# Shaping a nanobody against an aldehyde-activating protein

The target is the aldehyde-activating protein from Sorangium cellulosum.

Target sequence: MTVKTYRASCMCKKVQFEVDVDLSKGTTRCNCTSCVKRRWWGVMVKPGHLRPIAGESELVKLGNSKGPGGFCKHCGIVAYAFGEAAEWNDGDYYSVNVATLDGLSPEERAAIPIMYLDGLHDTWAPLEASDQTRYL

Starting nanobody, numbered sequentially along the chain: EVQLQASGGGLVQAGGSLRLSCAASRSISGILNEGWYRQAPGKQRELVASIIGTGKTYYPDSVKGRFAISRDNAENTVYLQMNSLKPEDTAVYYCNTLTFDVELFWGQGTQVTVSS

Here is the predicted structure of the unmutated complex.
Amino acid sequence: MTVKTYRASCMCKKVQFEVDVDLSKGTTRCNCTSCVKRRWWGVMVKPGHLRPIAGESELVKLGNSKGPGGFCKHCGIVAYAFGEAAEWNDGDYYSVNVATLDGLSPEERAAIPIMYLDGLHDTWAPLEASDQTRYL
Amino acid sequence: EVQLQASGGGLVQAGGSLRLSCAASRSISGILNEGWYRQAPGKQRELVASIIGTGKTYYPDSVKGRFAISRDNAENTVYLQMNSLKPEDTAVYYCNTLTFDVELFWGQGTQVTVSS
């Protein structure tokens, strides 16, 4: 229940950053095609709670995204993406790949709560745990 | 924290209409999704309507064309208009709100009973 600072990196370690986040809240997986193909496990943080350390220039932006982020051009790992303020959210944010957070044991990773979301139908409704969420 | 109050249920004859309300105890910044669900005895809870922050709505085929979800931001309330009600619509109806920072709030149920 506490915000903690994590060091984070891509697989090859050329991209490195820090993230302040409370992993007991707000991590998600989504059934949309993009998230399924990327095996995306994300968490959102406010600007100022993500700080690049090295290799930001090695990131290739995803789609038409604006602002910093993308995947490491060397190892393919998606690190984070910037999202702009809109009426439906509460300001600018980063969406961060939880898998890039360093310093977590397998037991700690297994304890992180996950909210499953229905992006396949563009509803963003929570999905109840079932056989339909097993592949996420 | 946030409390959701679902109301408007009752007994209605087949072919009739009801309007459910889901009022939040305070305004919620950053709403990802709001939904109405129903659960009949012995059945699993199922989504019957949802609305996202942009205003886009979704309905499963079983209620499409008969149910309509809407949001009144000034009153912090989401409505479910249910028309052409059938006995199989009999259930306890629940509302929920999922915030952008992924907090999920559920209202208490309101009973809808449709007699033949």

All structures and outcomes below are computed with a structural model, so they are plausible predictions that no measurement has confirmed.

## The CDR loops around target W88, W124 and M115

Step 1 applies L32I+L104F to the starting design, which is the current lead. Binder L32, in CDR1, rests against target W124, while L104, in CDR3, lies on target M115 and P126. The modelled interaction gets much weaker, and the variant has no reliable placement on the target. Isoleucine branches closer to the backbone than leucine, and phenylalanine is larger and flatter. Either shape could spoil the fit, and the paired mutations do not show which.

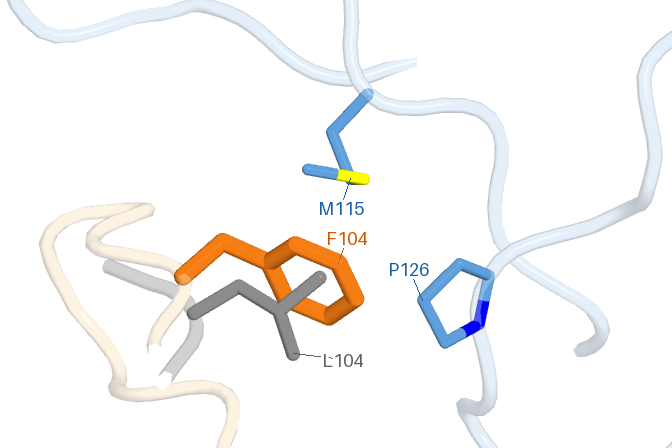
L104F beside target M115 and P126, with the old side chain gray, the new one orange and target residues blue, as in all the close-ups. Throughout, dashed lines are the polar contacts of just the one model drawn; some don't hold up in repeat predictions, and the text doesn't count them.

Step 2 is G53D, at a CDR2 glycine that only grazes target W88. This weakens the modelled interaction. The aspartate does make contacts, lying against target A86 and W88 and forming a backbone hydrogen bond with W88. They may not repay the cost of shielding a charge from water, or of losing the backbone freedom that glycine gives a turn.

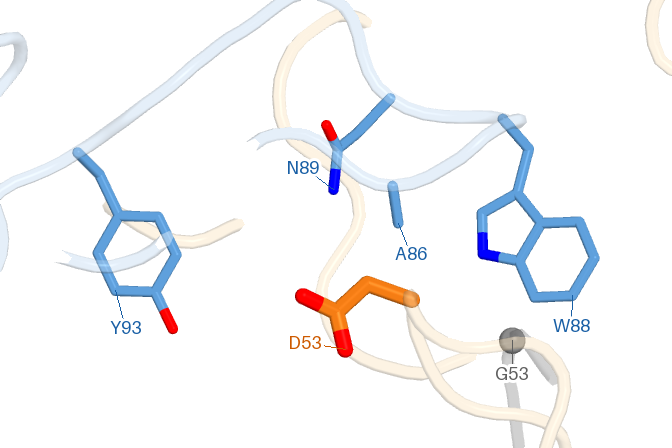
G53D with target A86, W88, N89 and Y93.

In step 3, L104T replaces the binder leucine that covers target M115 and P126. The result is a much weaker modelled interaction, with no dependable bound arrangement. Threonine is shorter and more polar than leucine, so it probably leaves this nonpolar patch poorly covered.

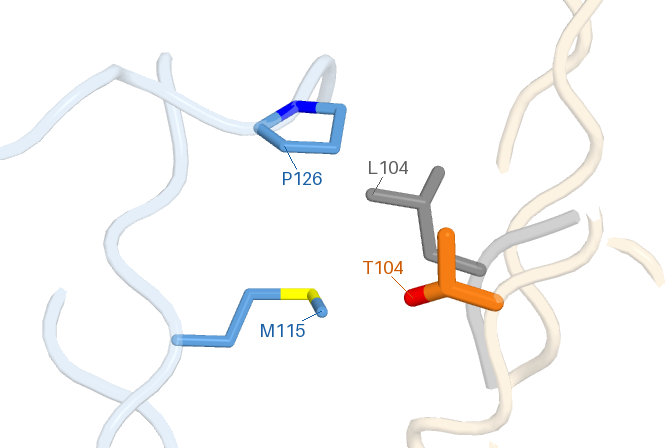
L104T next to target M115 and P126.

Step 4 makes G30F+N33R in CDR1. Binder G30 brushes target W88, N89 and D90, and N33 hydrogen-bonds to the backbone of target T123 while touching W124 and A125. The modelled interaction weakens sharply, and the complex can no longer be predicted with confidence. Both new side chains are far bigger than the old ones, so crowding at either site is plausible.

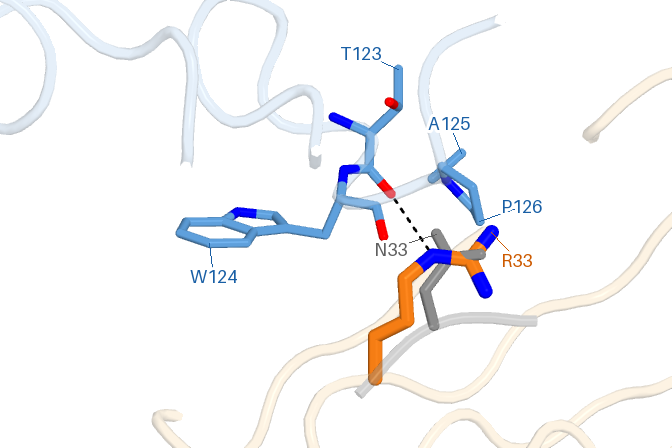
N33R alongside target T123, W124, A125 and P126.

## CDR2 and the target loop from H121 to P126

Step 5, I52L, changes the branching of a CDR2 side chain that sits on target T123 and W124. The strength of the modelled interaction stays about the same, and the current lead is kept. L52 holds W124 but leaves T123, which binder L47 now touches, and binder Y58 loses its contact with target H121. The gains and losses appear to cancel.

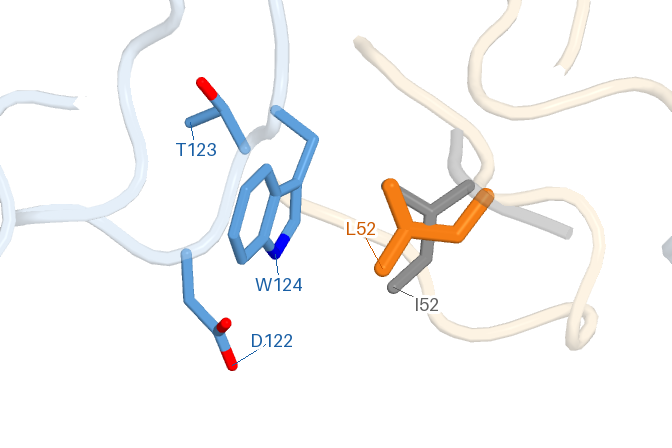
I52L with target D122, T123 and W124.

Step 6 combines Y58W+L98E. Binder Y58, in CDR2, leans on target H121 and T123, while L98, in CDR3, lightly touches target M115, L117, W124 and P126. Together the mutations make the modelled interaction much weaker, leaving the nanobody's position uncertain. A glutamate among those nonpolar residues would lack a partner for its charge, though the larger ring at 58 could also be responsible.

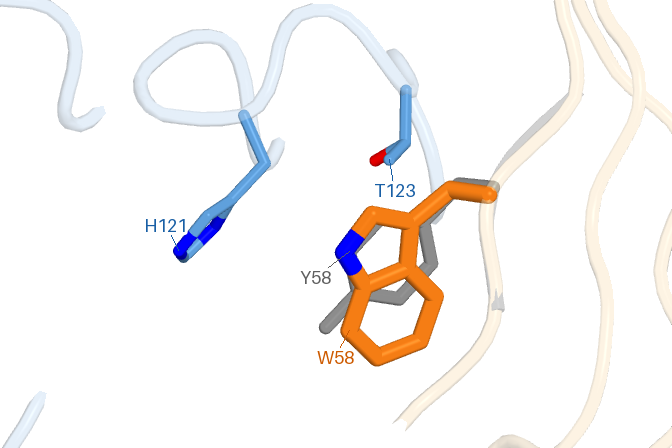
Y58W near target H121 and T123, with the variant laid onto the earlier design's pose.

Step 7 tries G53L at the binder glycine that skims target W88. The modelled interaction gets weaker, although the leucine settles against W88. Since an uncharged side chain also does harm here, charge alone is unlikely to explain the aspartate result. Limited room, or a turn that prefers glycine, would account for both.

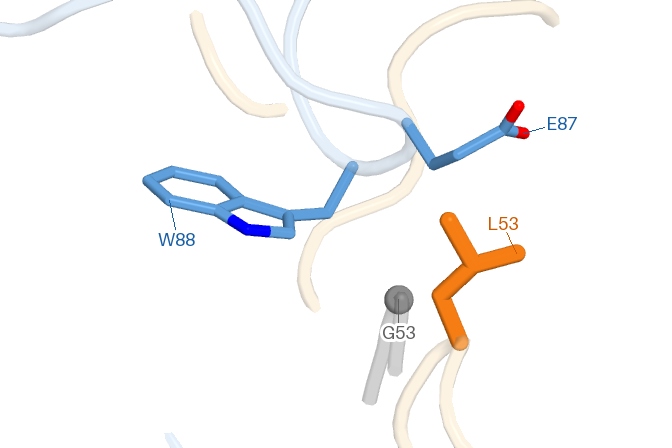
G53L beside target E87 and W88.

## CDR3 and CDR1 on the nonpolar surfaces

Step 8 makes L98I+L104F. Binder L98 sits at the edge of target M115, L117, W124 and P126, and L104 lies directly on M115 and P126. The modelled interaction becomes far weaker, and no convincing complex emerges. Both replacements are hydrophobic, which suggests that shape matters on this patch as well as nonpolar character.

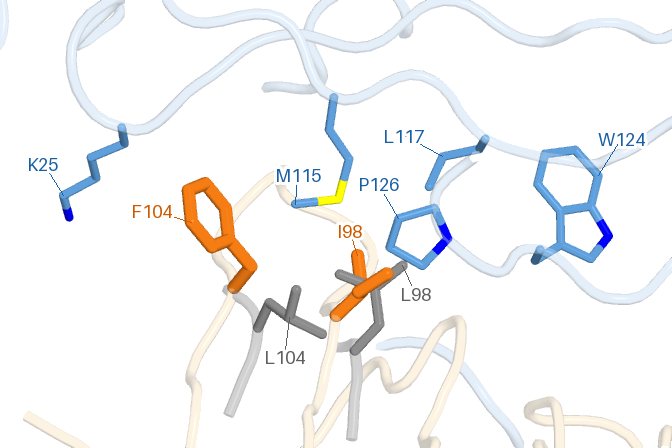
L98I+L104F among target K25, M115, L117, W124 and P126.

Step 9 is N33Y+L104F. It replaces the binder asparagine that bonds to the target T123 backbone and touches W124 and A125, along with the leucine on target M115 and P126. A much weaker modelled interaction follows, again without a trustworthy placement. Tyrosine may be too large for position 33. L104F has now appeared in three unfavorable pairs, which makes it a suspect, but it has not been tested alone.

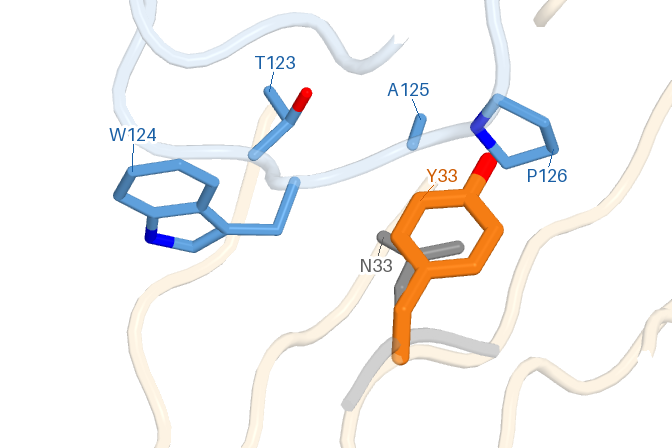
N33Y near target T123, W124, A125 and P126, with the variant laid onto the earlier design's pose.

Step 10 makes N33T by itself, at the CDR1 asparagine that meets target T123, W124 and A125. The modelled interaction gets stronger, and this variant becomes the current lead. T33 keeps the hydrogen bond to the T123 backbone and the contact with W124, giving up only A125. Threonine has fewer rotatable bonds than asparagine, so it may make the same bond with less loss of freedom. A preference for a compact side chain would also fit the arginine and tyrosine results, although both came with other mutations.

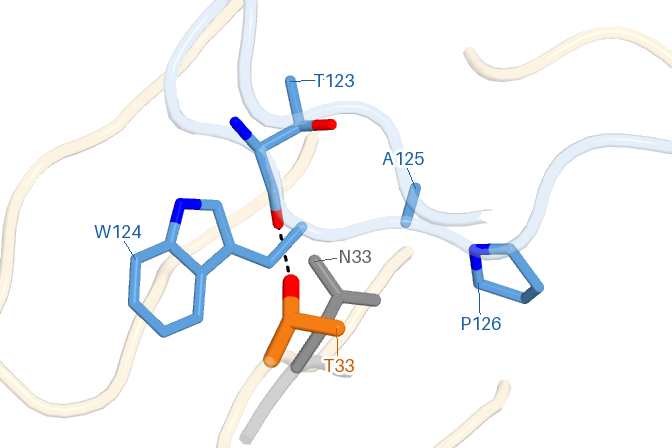
N33T with target T123, W124, A125 and P126.

## The target pocket between M44 and Y93

Step 11 introduces F100W in CDR3, where the phenylalanine nestles among target M44, W88, N89 and Y93. The mutation strengthens the modelled interaction and joins N33T in the current lead. W100 retains those neighbors, reaches target K46 and D90, and hydrogen-bonds to D90. Binder L32 also gains a contact with target W88. Tryptophan probably suits this pocket because its larger ring fills more space and carries an NH donor, which phenylalanine lacks, for the polar rim.

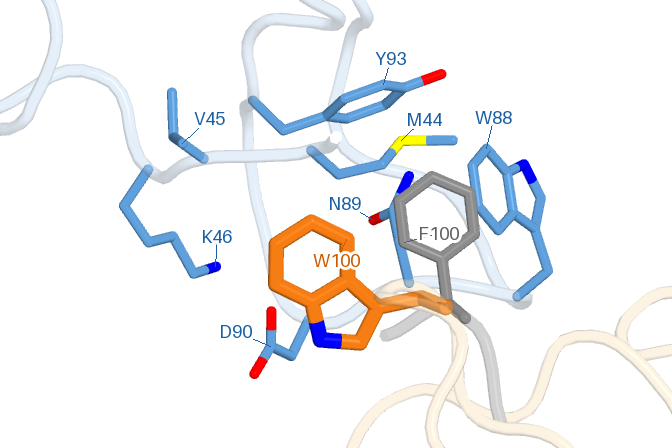
F100W amid target M44, V45, K46, W88, N89, D90 and Y93.

## Binder position 104 over target M115 and P126

Step 12 repeats L104T in the current lead, where the leucine still spans target M115 and P126. The modelled interaction gets weaker, though less severely than in step 3. This time the complex holds together: T104 touches M115 but no longer reaches P126. Binder V102 also loses M115, and the backbone hydrogen bond between binder I31 and target W88 disappears, while binder L47 gains target T123. Threonine seems too short to bridge the patch, and the nanobody may shift as a result.

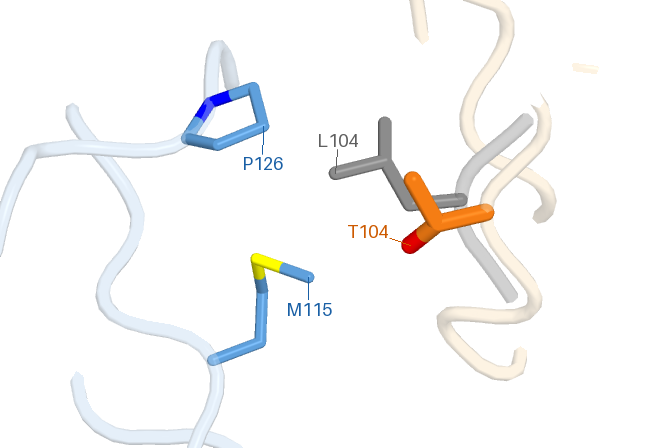
L104T in the lead carrying N33T+F100W, beside target M115 and P126.

Step 13 pairs S29N+L104F. Binder S29, in CDR1, makes only glancing contact with target D90, and L104 rests on target M115 and P126. The pair yields a weaker modelled interaction. N29 now lies against D90, F104 keeps both of the leucine's partners, and binder L47 picks up target T123. However, binder L98 loses M115. The ring may displace its neighbor from the shared patch, although an effect of S29N cannot be excluded.

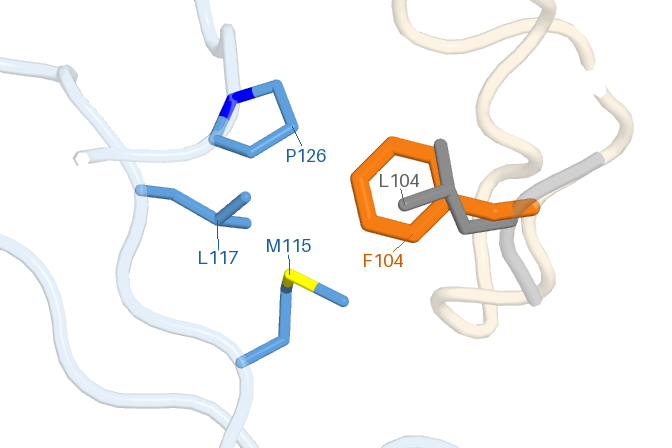
L104F with target M115, L117 and P126.

Step 14 makes T54S+L104W. In the current lead, CDR2 residue T54 hardly reaches target E87, while L104 covers target M115 and P126. Here the modelled interaction is much weaker. S54 remains marginal, W104 still touches M115 and P126, and binder I52 trades target T123 for W124. These small contact changes do not explain so large a loss. Excess bulk at 104 is a reasonable guess, consistent with the phenylalanine variants.

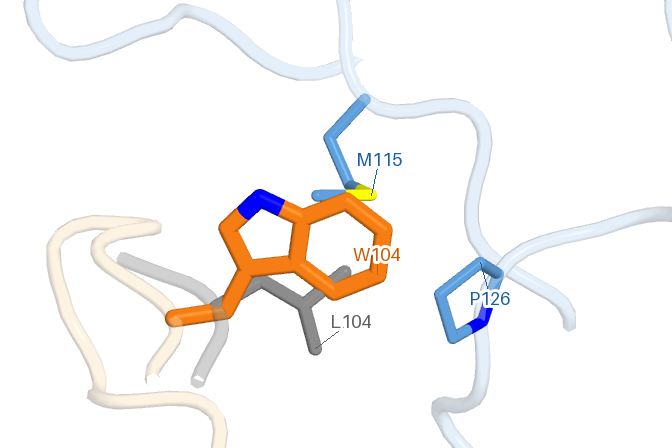
L104W over target M115 and P126.

## Target T28 and the loop around T123

Step 15 applies S50T+V102L. Binder S50, in CDR2, is only just in reach of target T123, and V102, in CDR3, contacts target T28 and M115. The modelled interaction grows stronger, so both mutations enter the current lead. T50 now rests on T123, and L102 leaves M115 to extend across target G26, T27, T28 and M44. Binder I52 gains target W124, while binder I31 loses its backbone hydrogen bond to target W88. Each mutation adds a single carbon and may fill a small gap, but their contributions cannot be separated.

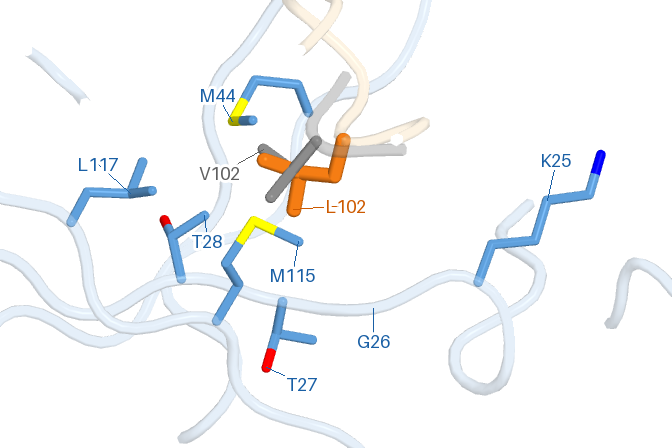
V102L with target K25, G26, T27, T28, M44, M115 and L117.

Step 16 tests G53H, where the binder glycine now passes lightly by target E87 and W88. The modelled interaction weakens. Histidine lies against W88, as aspartate and leucine did. With charged, aliphatic and aromatic replacements all unfavorable, the likeliest inference is that this turn needs glycine's small size or backbone flexibility.

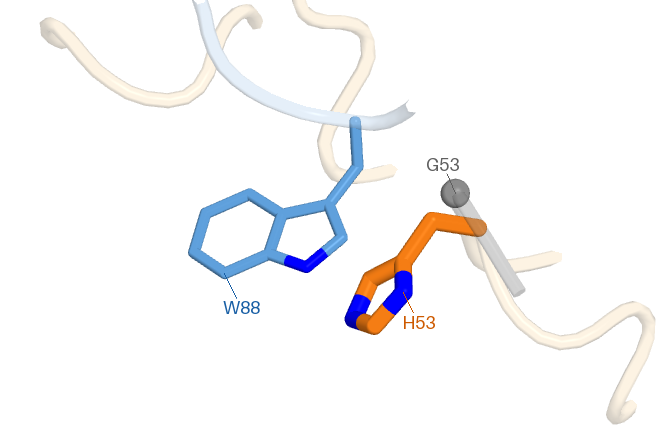
G53H next to target W88.

Step 17 makes T54S+Y58N in CDR2. Binder T54 has no persistent target contact in the current lead, and Y58 lies on target H121 and T123. A stronger modelled interaction results, and both mutations are kept. S54 merely grazes target E87. N58 gives up H121, stays on T123 and forms a hydrogen bond to the backbone of target D122. A small amide may suit this loop backbone better than a large ring. That makes Y58N the more visible explanation, but neither mutation was tested alone.

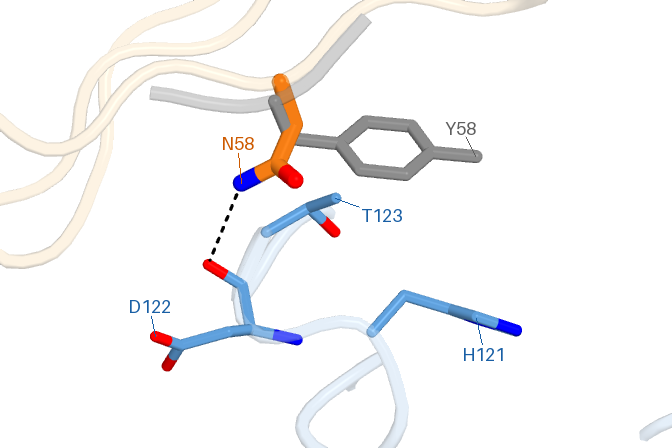
Y58N with target H121, D122 and T123.

## The resulting complex

The best design overall carries N33T+S50T+T54S+Y58N+F100W+V102L. Its modelled interaction is much stronger than that of the starting nanobody, and its interface is predicted with confidence.

Final sequence: EVQLQASGGGLVQAGGSLRLSCAASRSISGILTEGWYRQAPGKQRELVATIIGSGKTNYPDSVKGRFAISRDNAENTVYLQMNSLKPEDTAVYYCNTLTWDLELFWGQGTQVTVSS

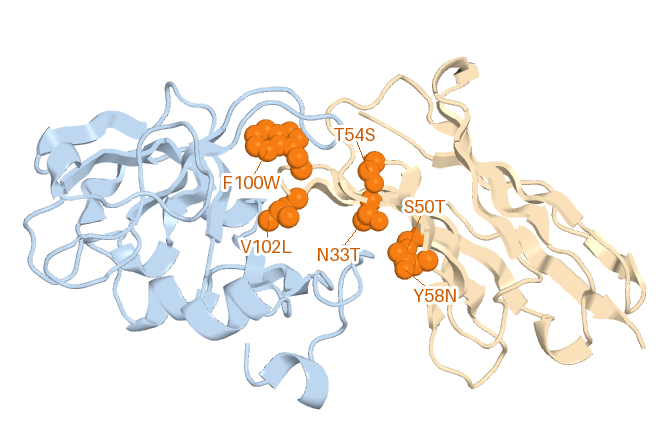
The whole final complex, with the target pale blue, the binder pale orange and the side chains that differ from the start shown as orange spheres.

## What this target wants from a binder

The predictions favor a large aromatic at binder position 100, where tryptophan fills the pocket of target M44, K46, W88, N89 and Y93 and hydrogen-bonds to D90. Around it, the favored design uses leucines: L102 on target T27, T28 and M44, L98 and L104 on M115 and P126, and L32 between W88 and W124.

Along target D122 to W124, the predictions favor compact side chains, including polar ones that can bond to the backbone. Binder T33 bonds to T123 and N58 to D122, while T50 and I52 supply close packing, with leucine about as good at 52 in the starting design. Salt bridges from binder K56 to target D122 and from framework R45 to target E128 are present at both start and finish, though neither position was varied.

The clearest things to avoid are replacing glycine at binder 53 and shortening L104 to threonine. Aromatics at 104, bulky residues at 30, 33 or 58, isoleucine at 32 or 98 and glutamate at 98 also look unfavorable, with the caveat that each was seen only in combination. An added contact does not guarantee stronger predicted binding: the model appears to favor side chains that match the space and polarity of their site.